# Mutating a nanobody against an actinomycete phosphotransacetylase

The target was a phosphotransacetylase from Actinomycetes, possibly a single domain of it. Its site combined several strands with a helical stretch bearing acidic and hydrophobic side chains.

Target sequence: MRGAPVCPRCFGPLNEPNIWSSAWRCDAHGDVLPLQPPWRPSNGALEALTSNARVPVWLPWPLPANWLVSGFAAAGDERTRFRASVVALTGPSVLHGPADMLIIAEEPGVGLGANFAGLPGPDPGDGFATGPPHATIELRGHTVALWCAGAAVPGDRAAYVGEALGNWVWTVTWPAEVGCLIELEDLTLRDLRDDDQALDLPFGAFSPRLQWNRA

Starting nanobody: QVQLVESGGGLVQAGGSLRLSCAASESLSRFSIMGWFRQAPGPEREFVATIRIFDGVTYYRNSVKGRFTISRDNAKNTVYLQMNNMKPEDTAVYYCAAKTAAPSRTSKRKLYWGQGTQVTVSS

Numbering runs sequentially along each chain, not by an antibody scheme. All structures and binding outcomes here were computed, and none came from an assay.

## 1. I33A+S107Q

Binder I33 in CDR1 rested against target E183 and L184, while S107 in CDR3 grazed target T136 and T143. With I33A+S107Q, the candidate likely ranked below the starting design as a binder. No reliable pose emerged. Alanine may have left a hydrophobic gap, though neither mutation was tested alone.

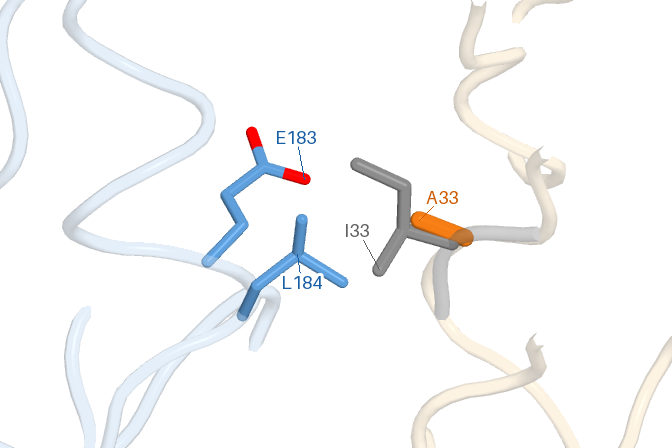
I33A overlaid on the earlier pose, with the old side chain gray, the new one orange, and target E183 and L184 blue. In every panel, a dashed line is a polar contact in that particular model; some don't hold up in repeat predictions, and the text doesn't count them.

## 2. K99Y

Binder K99 in CDR3 lay against target L184, hydrogen-bonded to its backbone and formed a salt bridge with D186. In silico, K99Y lowered affinity for the target. The binder could not be placed with confidence, plausibly because neutral tyrosine cannot replace that charge pair.

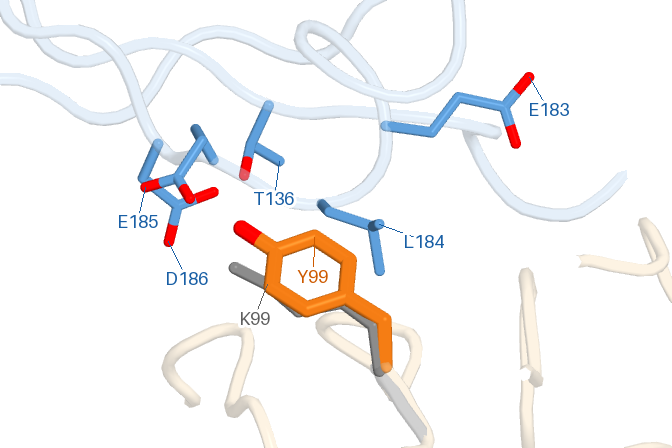
K99Y overlaid on the earlier pose, near target L184 and D186.

## 3. R52Y

Binder R52 in CDR2 contacted target H134 and C148 and formed a salt bridge with E183. The computed call on R52Y was worse. The pose was uncertain, but tyrosine would have removed a positive partner for E183.

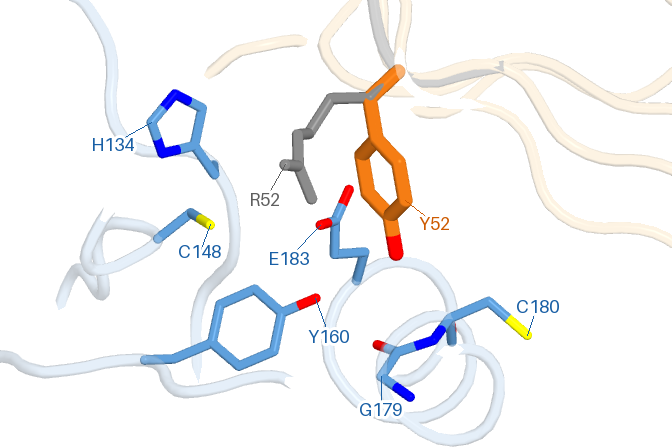
R52Y overlaid on the earlier pose, near target H134, C148 and E183.

## 4. S32N+Y59L

Binder S32 in CDR1 brushed target P133 and H134, and Y59 in CDR2 covered target A176 and E177. The predicted outcome of S32N+Y59L was a less stable complex. No dependable contacts emerged. Leucine may have covered the helix less well than a flat ring, although asparagine could also have contributed.

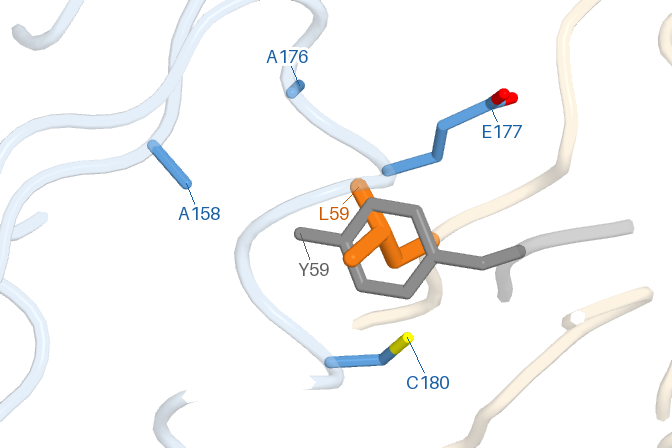
Y59L near target A176 and E177.

## 5. Y59W+K99R

Binder Y59 sat on target A176 and E177, while binder K99 engaged L184 and D186. Introducing Y59W+K99R lowered predicted affinity, and the binding mode was unresolved. Aromatic character and charge were both preserved, suggesting that shape mattered at one or both positions.

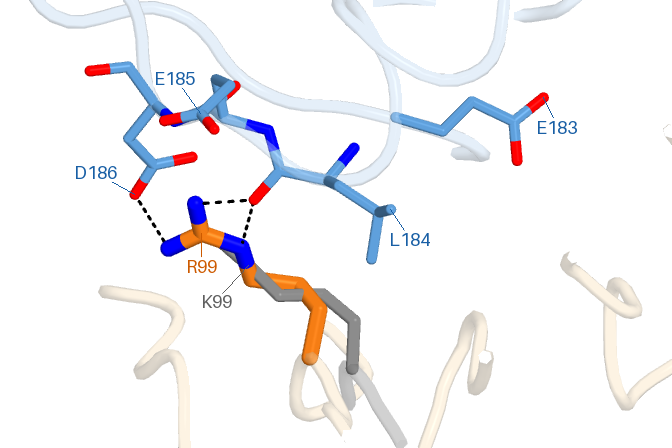
K99R near target L184 and D186.

## 6. D55E

Binder D55 in CDR2 had no lasting contact with the target. With D55E, the candidate likely ranked far above the running best, still the starting design, and replaced it.

E55 hydrogen-bonded to target H134, and binder framework residue E44 gained a hydrogen bond to target N66. Glutamate's extra methylene probably let the same acidic group reach the histidine, while the second bond may reflect a small shift in how the nanobody sat.

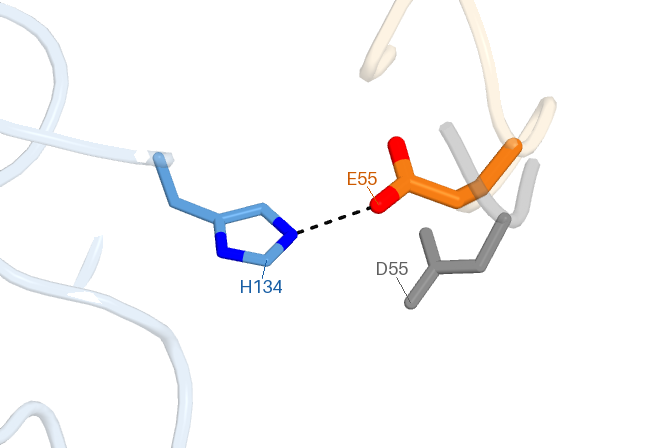
D55E near target H134.

## 7. E55Y+K99Y

Binder E55 held the hydrogen bond to target H134, and binder K99 gripped L184 and D186. In silico, E55Y+K99Y sharply lowered affinity. No convincing pose remained. K99Y had already been unfavorable alone, so the cost of E55Y could not be separated out.

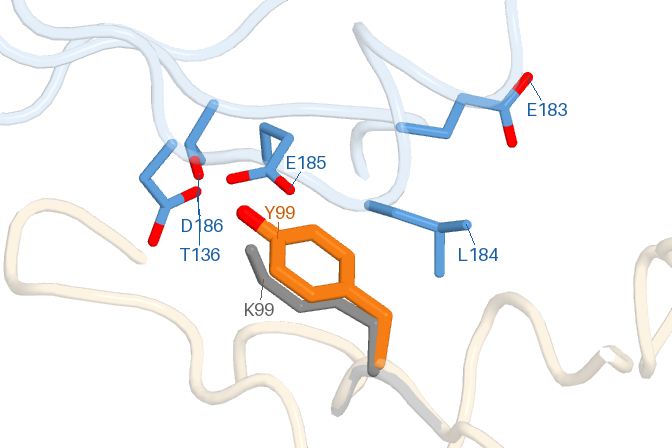
K99Y overlaid on the earlier pose, beside target L184 and D186.

## 8. I33V+R109I

Binder I33 touched target E183 and L184. R109 in CDR3 lay along target A135 and T136 and hydrogen-bonded to the E183 backbone. The computed call on I33V+R109I was far worse, with no trustworthy pose. Isoleucine's side chain cannot donate that bond and valine offers less surface, so either mutation could have been responsible.

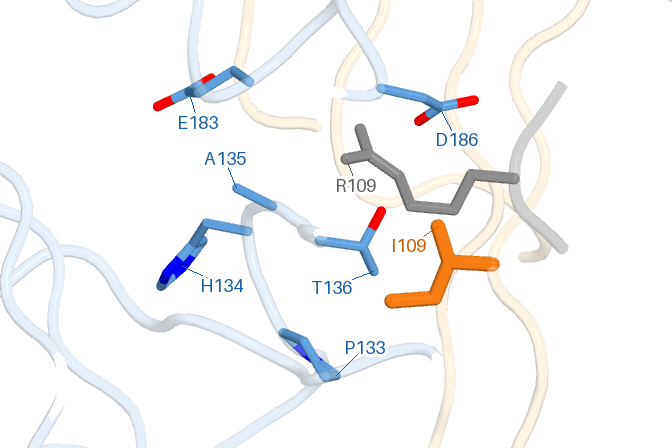
R109I near target A135, T136 and E183.

## 9. I33V+Y59F

Binder I33 leaned on target E183 and L184, and binder Y59 on A176 and E177. The predicted outcome of I33V+Y59F was a strongly destabilized complex, its geometry uncertain. Only a methyl group and a hydroxyl were lost, and the earlier contacts did not readily explain so large a drop.

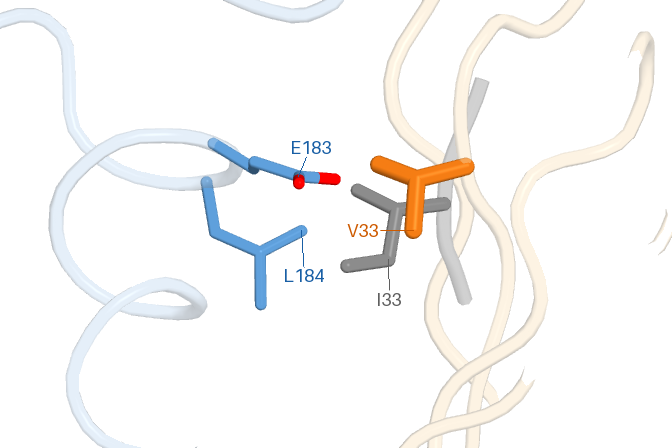
I33V near target E183 and L184.

## 10. K99Y

In the running best carrying E55, binder K99 still met target L184 and D186. Introducing K99Y here greatly lowered predicted affinity. No clear pose was found, suggesting that the bond to target H134 could not compensate for losing lysine's interactions.

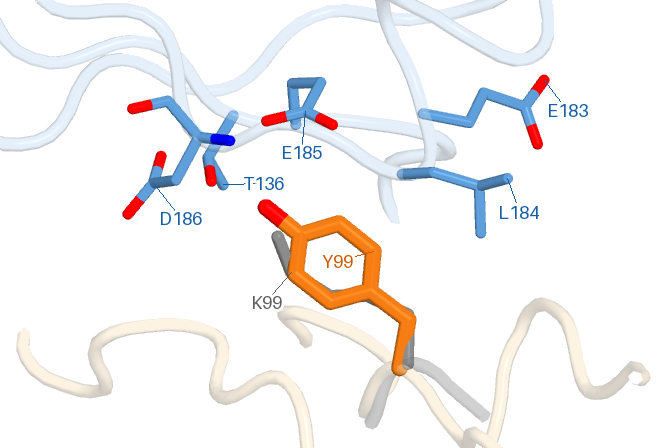
K99Y near target E183, L184 and D186.

## 11. R30S+P103K

Neither binder R30 in CDR1 nor P103 in CDR3 touched the target consistently. With R30S+P103K, the candidate likely ranked above the running best, and both mutations were carried forward.

Neither new residue made a steady contact, although binder R52 gained packing against target E183. The contacts offered little explanation, and an indirect effect through loop shape or charge placement was one possibility.

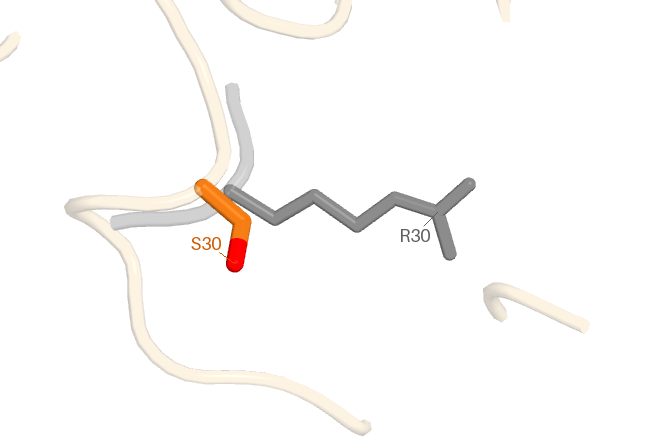
R30S, with no target residue close enough to draw.

## 12. I33Y+K99F

Binder I33 and K99 both pressed on target L184, also reaching E183 and D186 respectively. In silico, I33Y+K99F lowered affinity steeply and left the binder without a reliable placement. Two rings may have crowded L184, and phenylalanine could supply neither of lysine's polar bonds.

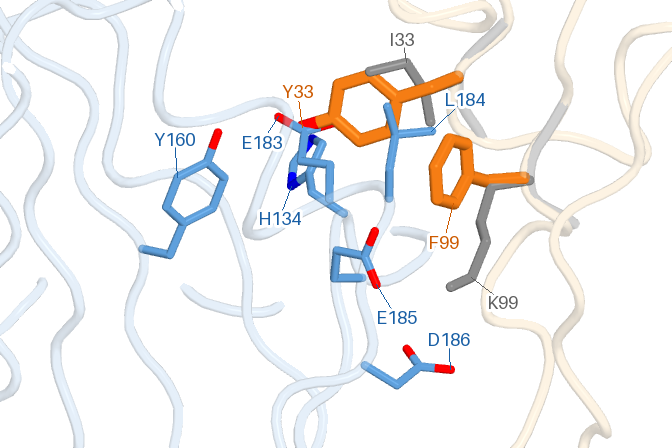
I33Y+K99F overlaid on the earlier pose, near target E183, L184 and D186.

## 13. S32T+A101V

Binder S32 skimmed target P133 and H134, while A101 in CDR3 had no persistent contact. The computed call on S32T+A101V was better, making this candidate the running best.

T32 kept the same glancing contacts, and V101 now nestled against target P132. Added hydrophobic contact with the proline ring was a plausible reason, but threonine's share remained unknown.

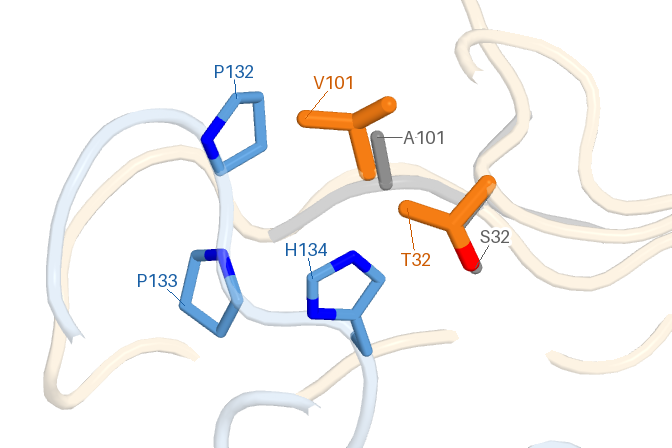
S32T+A101V near target P132, P133 and H134.

## 14. R109L

Binder R109 lay against target A135 and T136, hydrogen-bonding to T136 and the E183 backbone. The predicted outcome of R109L was a much less stable complex. No firm pose emerged, probably because leucine lacks arginine's reach, charge and hydrogen-bond donors.

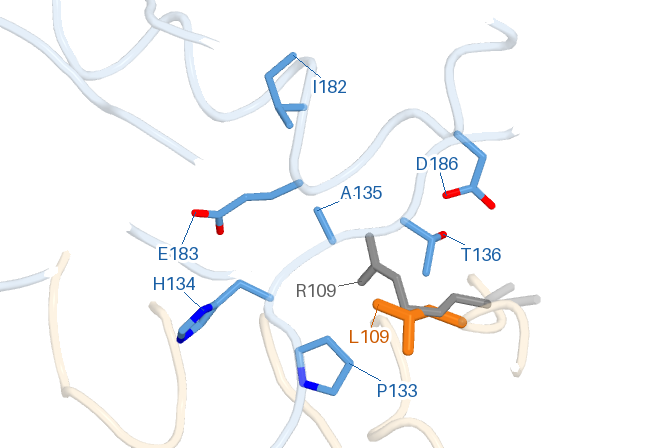
R109L near target A135, T136 and E183.

## 15. R52H+R109K

Binder R52 touched target C148, hydrogen-bonded to Y160 and paired with E183, while binder R109 linked target A135 and T136 to the E183 backbone. Introducing R52H+R109K greatly reduced predicted affinity, leaving the pose undetermined. Histidine is shorter and mostly neutral, and lysine lacks arginine's broad hydrogen-bonding head, so either could have disrupted this network.

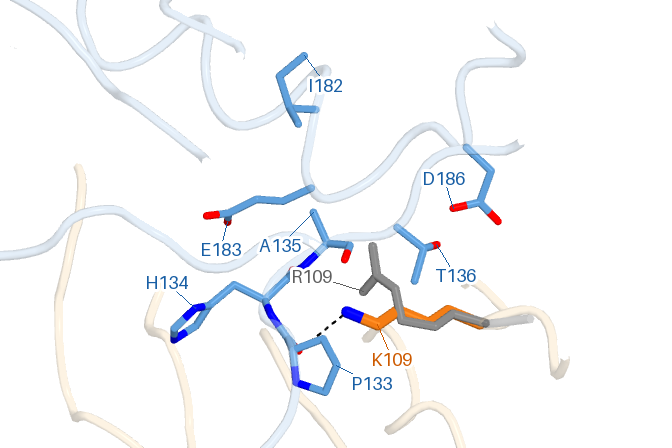
R109K near target A135, T136 and E183.

## The resulting design

The overall best was candidate 13, carrying R30S+S32T+D55E+A101V+P103K. It was predicted to bind far better than the start, with a confidently modelled interface.

Final sequence: QVQLVESGGGLVQAGGSLRLSCAASESLSSFTIMGWFRQAPGPEREFVATIRIFEGVTYYRNSVKGRFTISRDNAKNTVYLQMNNMKPEDTAVYYCAAKTVAKSRTSKRKLYWGQGTQVTVSS

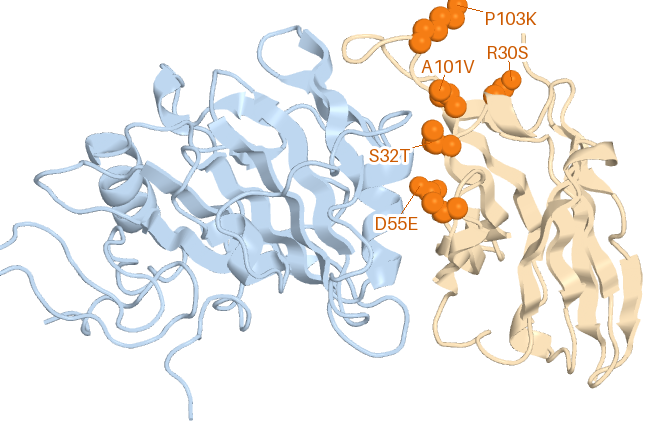
The final complex, with the target pale blue, the binder pale orange and the mutated side chains as orange spheres.

## What the target wants from a binder

The predictions favored long, positive binder side chains around target E183, L184 and D186: arginine at 52 and 109, and lysine at 99. Each lost ground when singly replaced by a neutral residue. Binder I33, F37, F47 and Y59 supplied hydrophobic and aromatic cover for the helical stretch, although I33 and Y59 were changed only in double mutants and the phenylalanines never.

Predicted gains came from positions that had made little or no contact. Glutamate at binder position 55, reaching target H134, was the clearest. Valine at 101, against target P132, was favored together with T32, as was the pair S30 and K103.

The predictions argued against aromatic rings at 52 or 99 and aliphatic residues at 109. Even conservative pairs of mutations among the established contacts fared worse, which favored preserving that core and extending its edges.